Minibinder design against a DUF3168 domain-containing protein

Target sequence: MLLSEVREYLKTKIECPQWYIGKIDATKEQCIGIYSIRGPRNHIALGGLENTSYSTKAISILVHWGKNANIAEQKAQEVFNVLFGQDAVIGGKRVIDFKMITTEPIGVGTDKNNIYEYVIEVNIIHER

Starting binder: MSKEEELQQIREGAKLYADGFGGKLSEKQFDRIFDEVAKDYEYFADPDDFFMEILSAIREALQ

The predicted pose of the binder on its target:
């Protein structure tokens, strides 16, 4: 599963002026960056790796959203809510579960431009 | 903003991230992780990339 496919899914659910893959442009007042992260270690179940019909895409989402704390928190919660507990098809693959690593959006303060930032981390368990 | 002030702001954000996991990372563990990755701070072209590297190190320590 590609980060660009995840971006396209999120774009259908979330209004955002600028999306980034593997970075952000901190000069934008409002943007969302999507990053690949290291997934959980593989636990080989009975039957070995060849029996897995599912894969995991582990991602981090950086929500960089203006100078109003309440608006930024609401946006981060919106992003969290389009994942947690939702059914989805991403890149033509059925999502089995959005396993939230962060149990809620984590506020990480502001950046050097006084823009509020939130982090959301999820394991996307999807069909191969 | 000076590099020192930027690094302190990043440290504060990383601490907020770590605390979001219910204090599973001690203050000593956090300081050790941050200070180790911060040795390479000047080699990051974008401070947000450095920030994401710190978060990755914290996440790995919590596994």
């Amino acid at each position: 599963m590609l980060l660009s496919e995840v971006r396209e899914y999120l774009k259908t659910k979330i209004e955002c002026p600028q999306w980034y893959i593997g970075k952000i442009d901190a000069t934008k007042e409002q943007c969302i960056g999507i990053y690949s992260i290291r997934g959980p270690r593989n636990h080989i179940a009975l039957g070995g790796l060849e029996n897995t019909s599912y894969s995991t895409k582990a991602i981090s989402i950086l929500v960089h959203w203006g100078k109003n704390a309440n608006i930024a928190e609401q946006k981060a919660q919106e992003v969290f809510n389009v994942l947690f507990g939702q059914d989805a098809v991403i890149g033509g693959k059925r999502v089995i579960d959005f396993k939230m690593i962060t149990t809620e959006p984590i506020g990480v303060g502001t950046d050097k431009n006084n823009i509020y930032e939130y982090v959301i981390e999820v394991n996307i368990i999807h069909e191969r | 903003m000076s590099k020192e002030e930027e690094l302190q702001q990043i440290r504060e954000g990383a601490k907020l991230y770590a605390d979001g996991f219910g204090g599973k990372l001690s203050e000593k563990q956090f300081d050790r992780i941050f200070d180790e990755v911060a040795k390479d701070y000047e080699y990051f072209a974008d401070p947000d990339d450095f920030f994401m590297e710190i978060l990755s190190a914290i996440r790995e320590a919590l596994q």

All structures and effects on binding described here are predicted by computation, and none has been measured.

1. The first candidate is E6R, in helix 1 of the binder, where Glu6 forms a salt bridge with the target's Lys112. Predicted binding is essentially unchanged, so the starting design remains the reference, the best design so far. Arg6 finds no lasting partner, which suggests that the salt bridge contributes little.

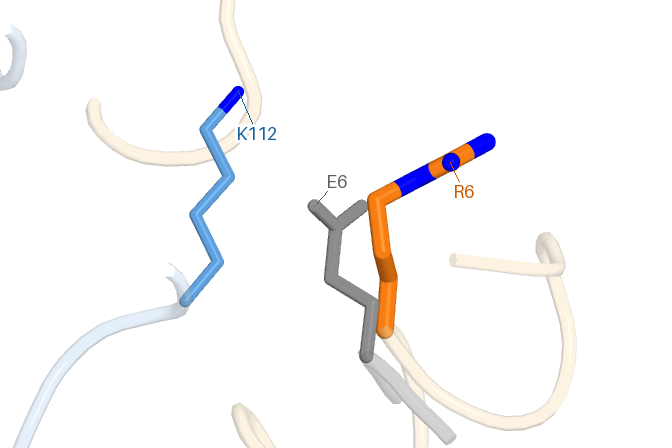
E6R beside the target's Lys112, with the old side chain gray, the new one orange and target residues blue. Here and below, any dashes link polar atoms that lie close in one sampled model; only those that persist from model to model count as bonds in the text.

2. E6T + L16D + D48T replaces Glu6, Leu16 (against the target's Val108) and Asp48, which lies in helix 3 against the target's Ile24, near its acidic Asp111 and Glu117. The candidate underperforms in silico and is dropped. It has no reliable placement on the target. A carboxylate facing nonpolar Val108 is a plausible cause, though L16D is not tested alone.

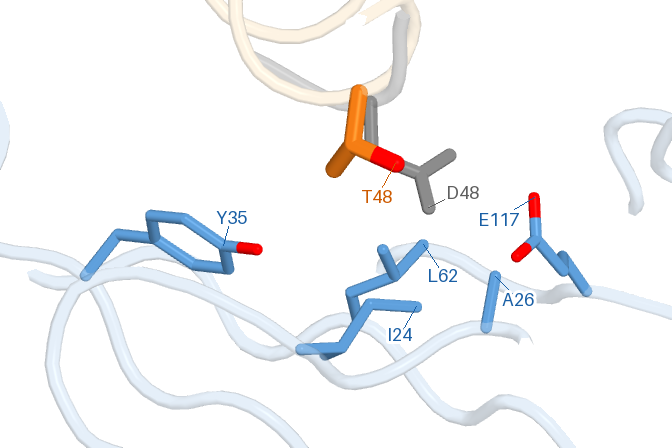
D48T, laid onto the reference pose, near target residues Ile24, Leu62 and Glu117.

3. D49S + M52E + L55V alters helix 3, where Asp49 grazes the target's Gly22, Met52 rests on its Tyr35 and Leu55 meets its Val119. The result is a predicted loss, and the reference stands. The binding mode becomes uncertain, perhaps because adding a charge and shortening a side chain weaken the nonpolar face presented to the target's strands.

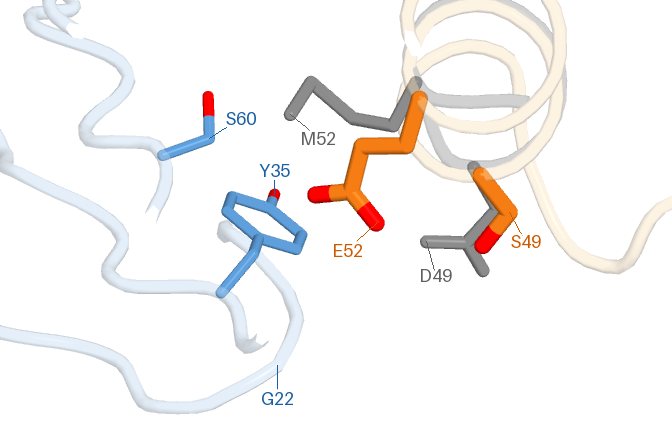
M52E and D49S, laid onto the reference pose, with target residues Gly22, Tyr35 and Ser60.

4. G13R + G20Q + F21L replaces two helix 1 glycines, which only skim the target's Val108 and Ile106, and the loop residue Phe21, which leans on Ile106. This candidate is predicted to bind better and becomes the reference. Arg13 hydrogen-bonds to the target backbone at Val108 and Thr110, lies along Thr110 and forms a salt bridge with Glu117. Gln20 covers the target's Ile106 and bonds to its Gly107 backbone, while Leu21 makes only light contact and the binder's Gln9 loses some of its own. The gain probably comes from long polar side chains reaching the target's strand, and replacing glycines may also steady the helix.

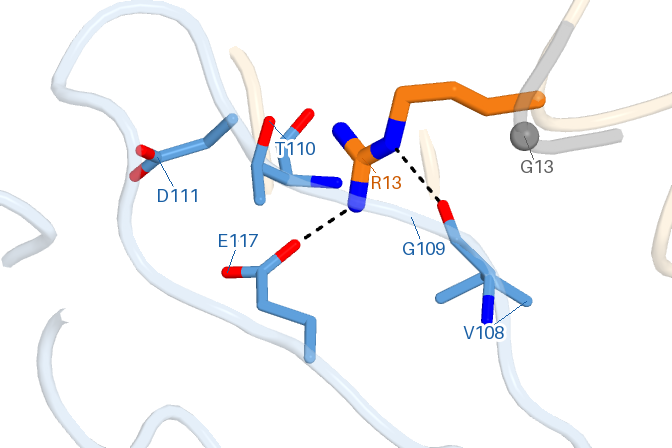
G13R with target residues Val108, Thr110, Asp111 and Glu117.

5. Q20M + L21K + E60Q changes Gln20, on the target's Ile106 and Gly107, Leu21, near its Ile101, Thr102 and Ile106, and Glu60, salt-bridged to its Arg38. A large predicted loss rules this candidate out. No dependable complex emerges. Giving up a hydrogen bond and a salt bridge while placing a charge beside two isoleucines could all contribute.

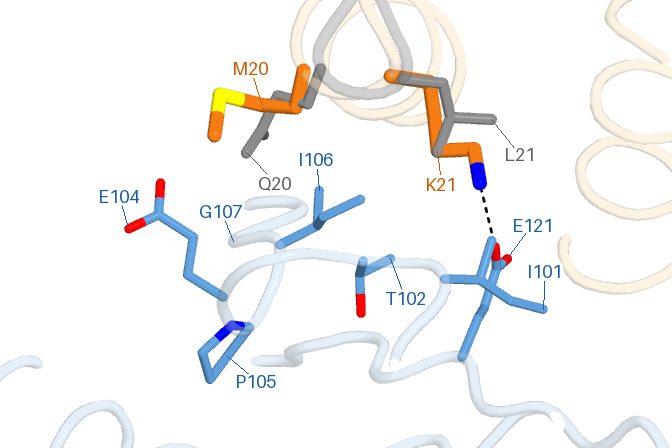
Q20M and L21K near target residues Ile101, Ile106 and Gly107.

6. M52A trims the helix 3 methionine that now spans the target's Tyr35 and Leu62. This one mutation is expected to reduce affinity sharply and is not kept. The binder no longer settles convincingly on the target. Alanine is presumably too short to cover these side chains, marking Met52 as a nonpolar anchor.

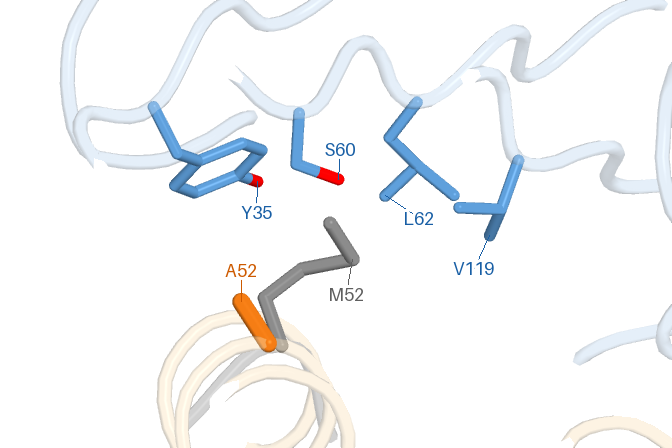
M52A with target residues Tyr35, Leu62 and Val119.

7. E6Y + R13Q + E60Y replaces the binder residues salt-bridged to the target's Lys112, Glu117 and Arg38, respectively. It is predicted to bind worse, and the reference holds. The tyrosines lie against Lys112 and Arg38, and Gln13 keeps the backbone hydrogen bonds, but all three ion pairs disappear. Since Glu6 seemed dispensable in candidate 1, the cost more likely arises at position 13 or 60.

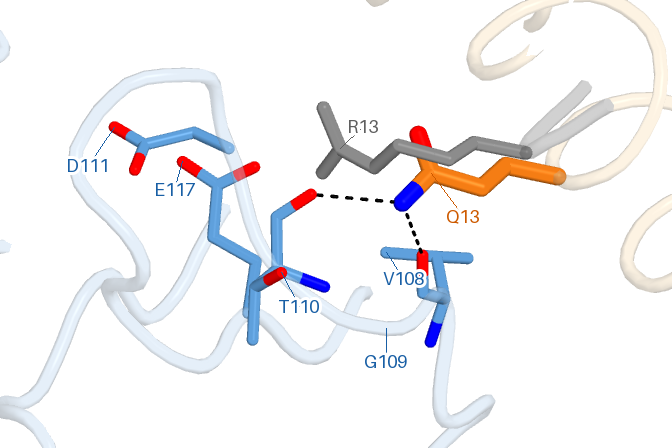
R13Q with target residues Val108, Thr110 and Glu117.

8. L21Y enlarges the loop residue that brushes the target's Ile101, Thr102 and Ile106. The prediction hardly moves, so Leu21 stays. Tyr21 rests on the target's Ile101 and hydrogen-bonds to its Glu121, but Gln20 loses its bond to the target's Gly107. These changes may cancel.

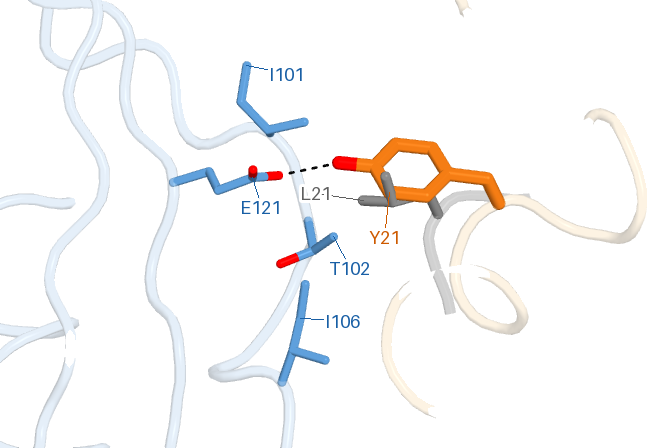
L21Y with target residues Ile101, Ile106 and Glu121.

9. D46Y + D48M + D49L removes three binder aspartates. The loop residue Asp46 bonds to the target's Ala26 backbone near its Asp25; Asp48 touches the target's Ile24 and Leu62 beside the acidic pair; Asp49 bonds to the target's Ile24 backbone and Tyr35. The candidate ties with the reference in silico and is set aside. Met48 keeps the nonpolar contacts, but Tyr46 and Leu49 contribute little, and Met52 and Leu55 each lose a contact. Relief of charge repulsion may be offset by the lost hydrogen bonds and packing.

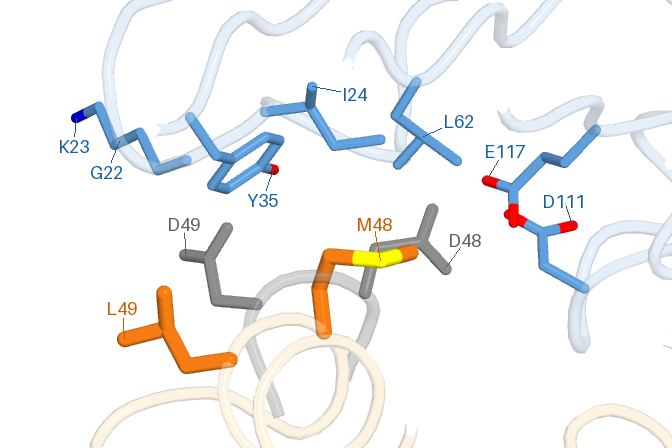
D48M and D49L with target residues Ile24, Tyr35, Asp111 and Glu117.

10. R59E reverses the charge of a helix 3 residue that lies across the target's Ile37 and Ile101, pairs with its Glu121 and hydrogen-bonds to its Asn123. The predicted loss is large, and Arg59 is retained. The variant cannot be placed with confidence. Glutamate probably repels Glu121 and lacks the reach to replace arginine's other contacts.

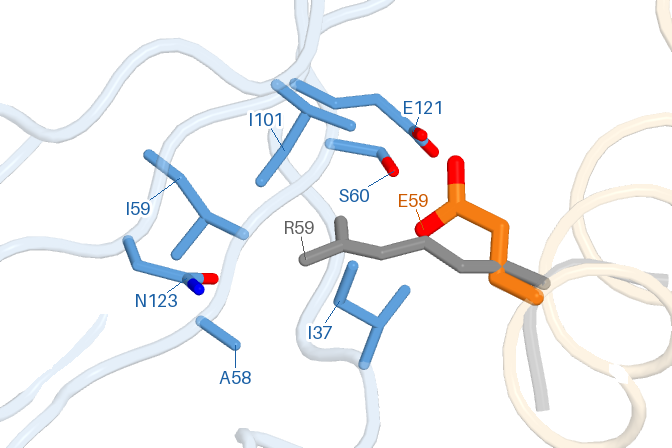
R59E, laid onto the reference pose, with target residues Ile37, Glu121 and Asn123.

11. R13A + Q20G + L21F removes the Arg13 links to the target's Val108, Thr110 and Glu117, and restores the starting residues at positions 20 and 21, beside the target's Ile106. It underperforms in silico and is discarded. Ala13 touches only Val108, Gly20 offers almost nothing, and Phe21 sits more fully on the target than leucine did. Its packing apparently cannot make up for the missing polar contacts.

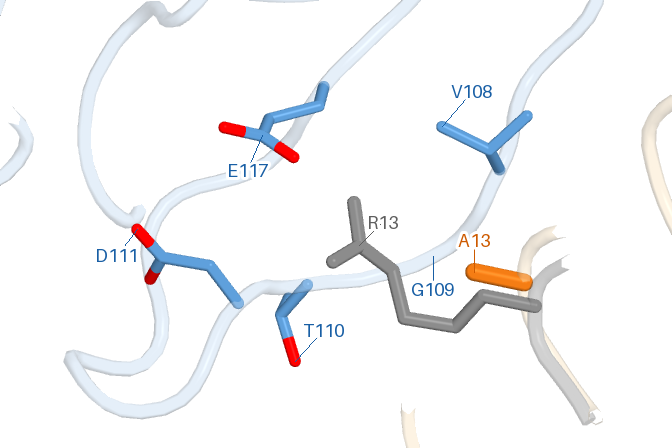
R13A with target residues Val108, Thr110 and Glu117.

12. D48H replaces just the aspartate that touches the target's Ile24 and Leu62 close to its Asp111 and Glu117. The mutation is expected to enhance affinity greatly, and the candidate becomes the reference. His48 keeps the Ile24 contact, nestles against both acidic residues and hydrogen-bonds to Glu117, although a few packing contacts elsewhere fade. It likely turns repulsion into attraction. Removing the charge may not suffice, since the candidates with Thr48 or Met48 did not improve, though both carried other mutations.

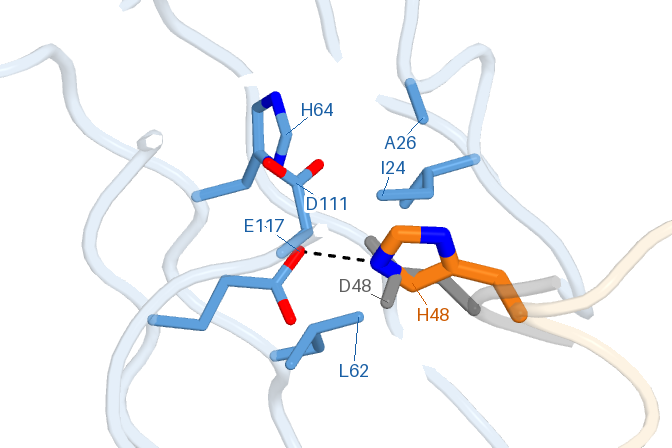
D48H with target residues Ile24, Asp111 and Glu117.

13. Q9M + R32E + L55I changes one residue in each helix. Gln9 bonds to the target's Thr110 backbone, Arg32 has no steady partner on the target, and Leu55 now only grazes its Val119. A predicted gain makes this the new reference. Met9 lies against the target's Lys112, Glu32 stays clear and Ile55 touches lightly. Arg59 adds hydrogen bonds to the target's Ile59 backbone and Asn123, and Gln63 adds one to its Arg38 backbone. Helix 3 may be seated better, but no single mutation can be credited.

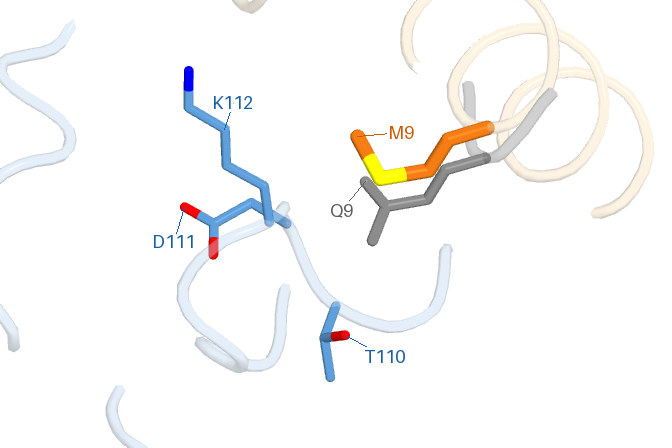
Q9M with target residues Thr110, Asp111 and Lys112.

14. M9Q + Q29E + S56A replaces Met9, on the target's Lys112, Gln29, off the interface in helix 2, and Ser56, which skims the target's Ile37 and Arg38. Predicted affinity stays level and the reference is kept. Gln9 and Glu29 make no persistent contact, Ala56 remains marginal, and Glu60 gains a bond to the target's Arg38 backbone. Met9 therefore seems inessential to the preceding gain.

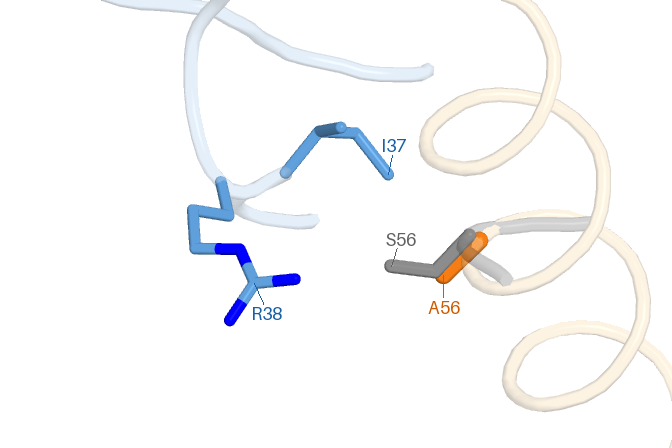
S56A with target residues Ile37 and Arg38.

15. R13H + H48V + R59P replaces both binder partners of the target's Glu117 and the arginine paired with its Glu121. The candidate is predicted to bind much worse and is rejected. No credible binding mode remains. Both acidic sites probably lose their partners, and proline may also distort helix 3.

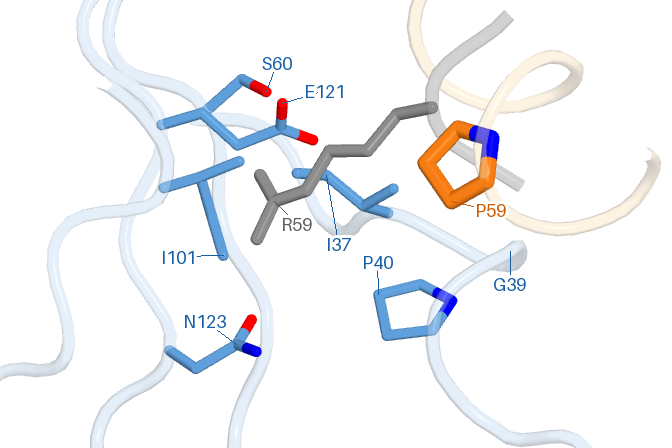
R59P with target residues Ile37, Glu121 and Asn123.

16. H48K + E60Y + Q63M changes His48, bonded to the target's Glu117, Glu60, paired with its Arg38, and the terminal Gln63, which meets its Arg38 backbone and Pro40. There is no clear predicted gain or loss, so nothing is carried forward. Lys48 forms salt bridges with the target's Asp111 and Glu117, while Tyr60 and Met63 keep packing but give up polar links. Lysine appears to suit the acidic patch too, and the tolerance of Tyr60 points toward R13Q as the costly mutation in candidate 7.

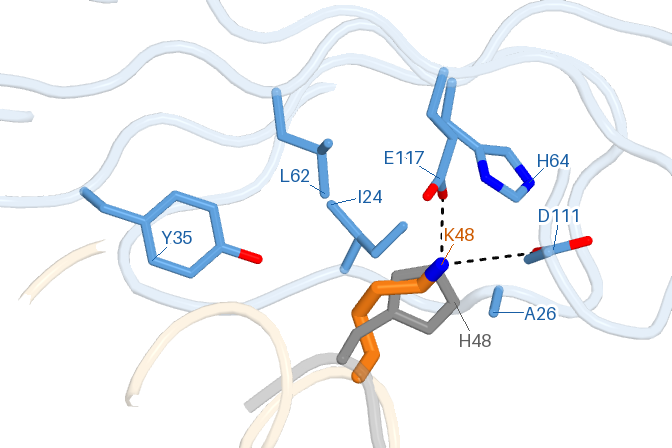
H48K with target residues Ile24, Asp111 and Glu117.

17. E6W + Q20L + Q63M replaces Glu6, paired with the target's Lys112, and the glutamines bonded to its Gly107 and Arg38 backbones. It underperforms badly in silico, leaving the reference in place. Trp6 finds no stable partner, Leu20 keeps only the contact with the target's Ile106, Met63 is marginal, and Arg13 no longer lies along the target's Thr110. Each of the three lost polar links has been given up before without a net penalty, so the contacts do not readily explain a loss this large.

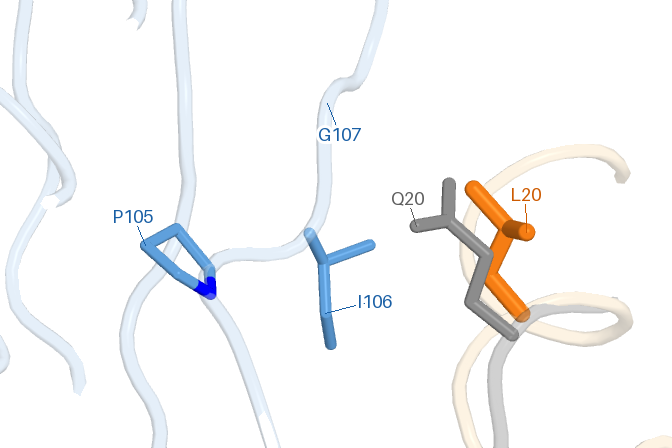
Q20L with target residues Pro105, Ile106 and Gly107.

18. R13Y + I55F + E60F puts aromatic rings in place of Arg13 and Glu60, partners of the target's Glu117 and Arg38, and Ile55, which brushes its Ser60, Val119 and Glu121. This brings a large predicted loss and is not adopted. The complex is too uncertain to interpret. Losing the Arg13 network and crowding position 55 are both possible causes.

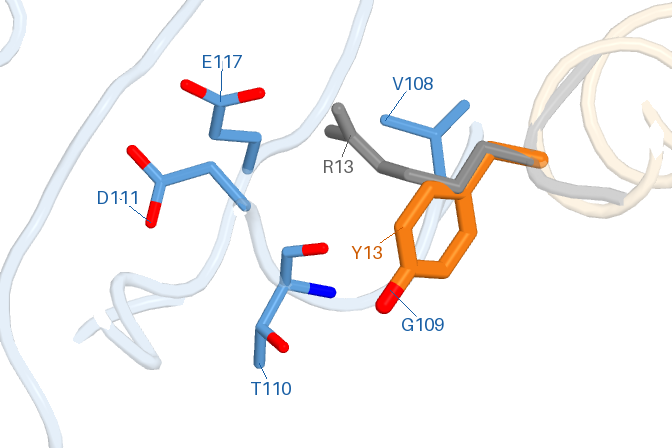
R13Y, laid onto the reference pose, with target residues Val108, Thr110 and Glu117.

The best design is candidate 13, which carries Q9M + G13R + G20Q + F21L + R32E + D48H + L55I. It has a confidently modelled interface and is predicted to bind far better than the starting design.

Final binder: MSKEEELQMIRERAKLYADQLGGKLSEKQFDEIFDEVAKDYEYFADPHDFFMEIISAIREALQ

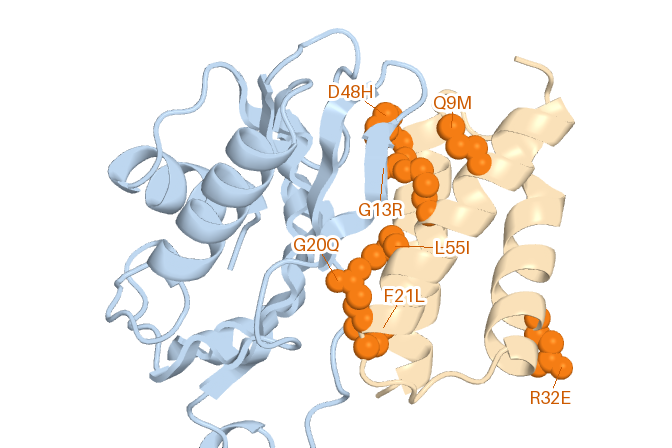
The final complex, with the target pale blue, the binder pale orange and side chains that differ from the start as orange spheres.

The predictions favor a binder that covers the target's nonpolar strand surface and complements its acidic residues. The clearest evidence comes from single mutations: binder position 48 prefers histidine to aspartate beside the target's Asp111 and Glu117, position 52 needs a sizeable nonpolar side chain such as methionine over its Tyr35 and Leu62, and position 59 favors arginine at its Glu121. Combined mutations suggest that lysine can also serve at 48, and support Arg13, which reaches both the target backbone and Glu117, and Gln20 beside the target's Ile106 and Gly107.

The binder's Leu16 and Phe51 on the target's Val108, and its Tyr17 on the target's Ile106, Val119 and Glu121, persist from the start, though none is tested alone. Binder positions 6, 9, 21 and 60 appear more tolerant. The predictions argue against acidic side chains at 48 or 59 and against shrinking Met52, and, less directly, against charges on the nonpolar face or replacing Arg13 or Gln20.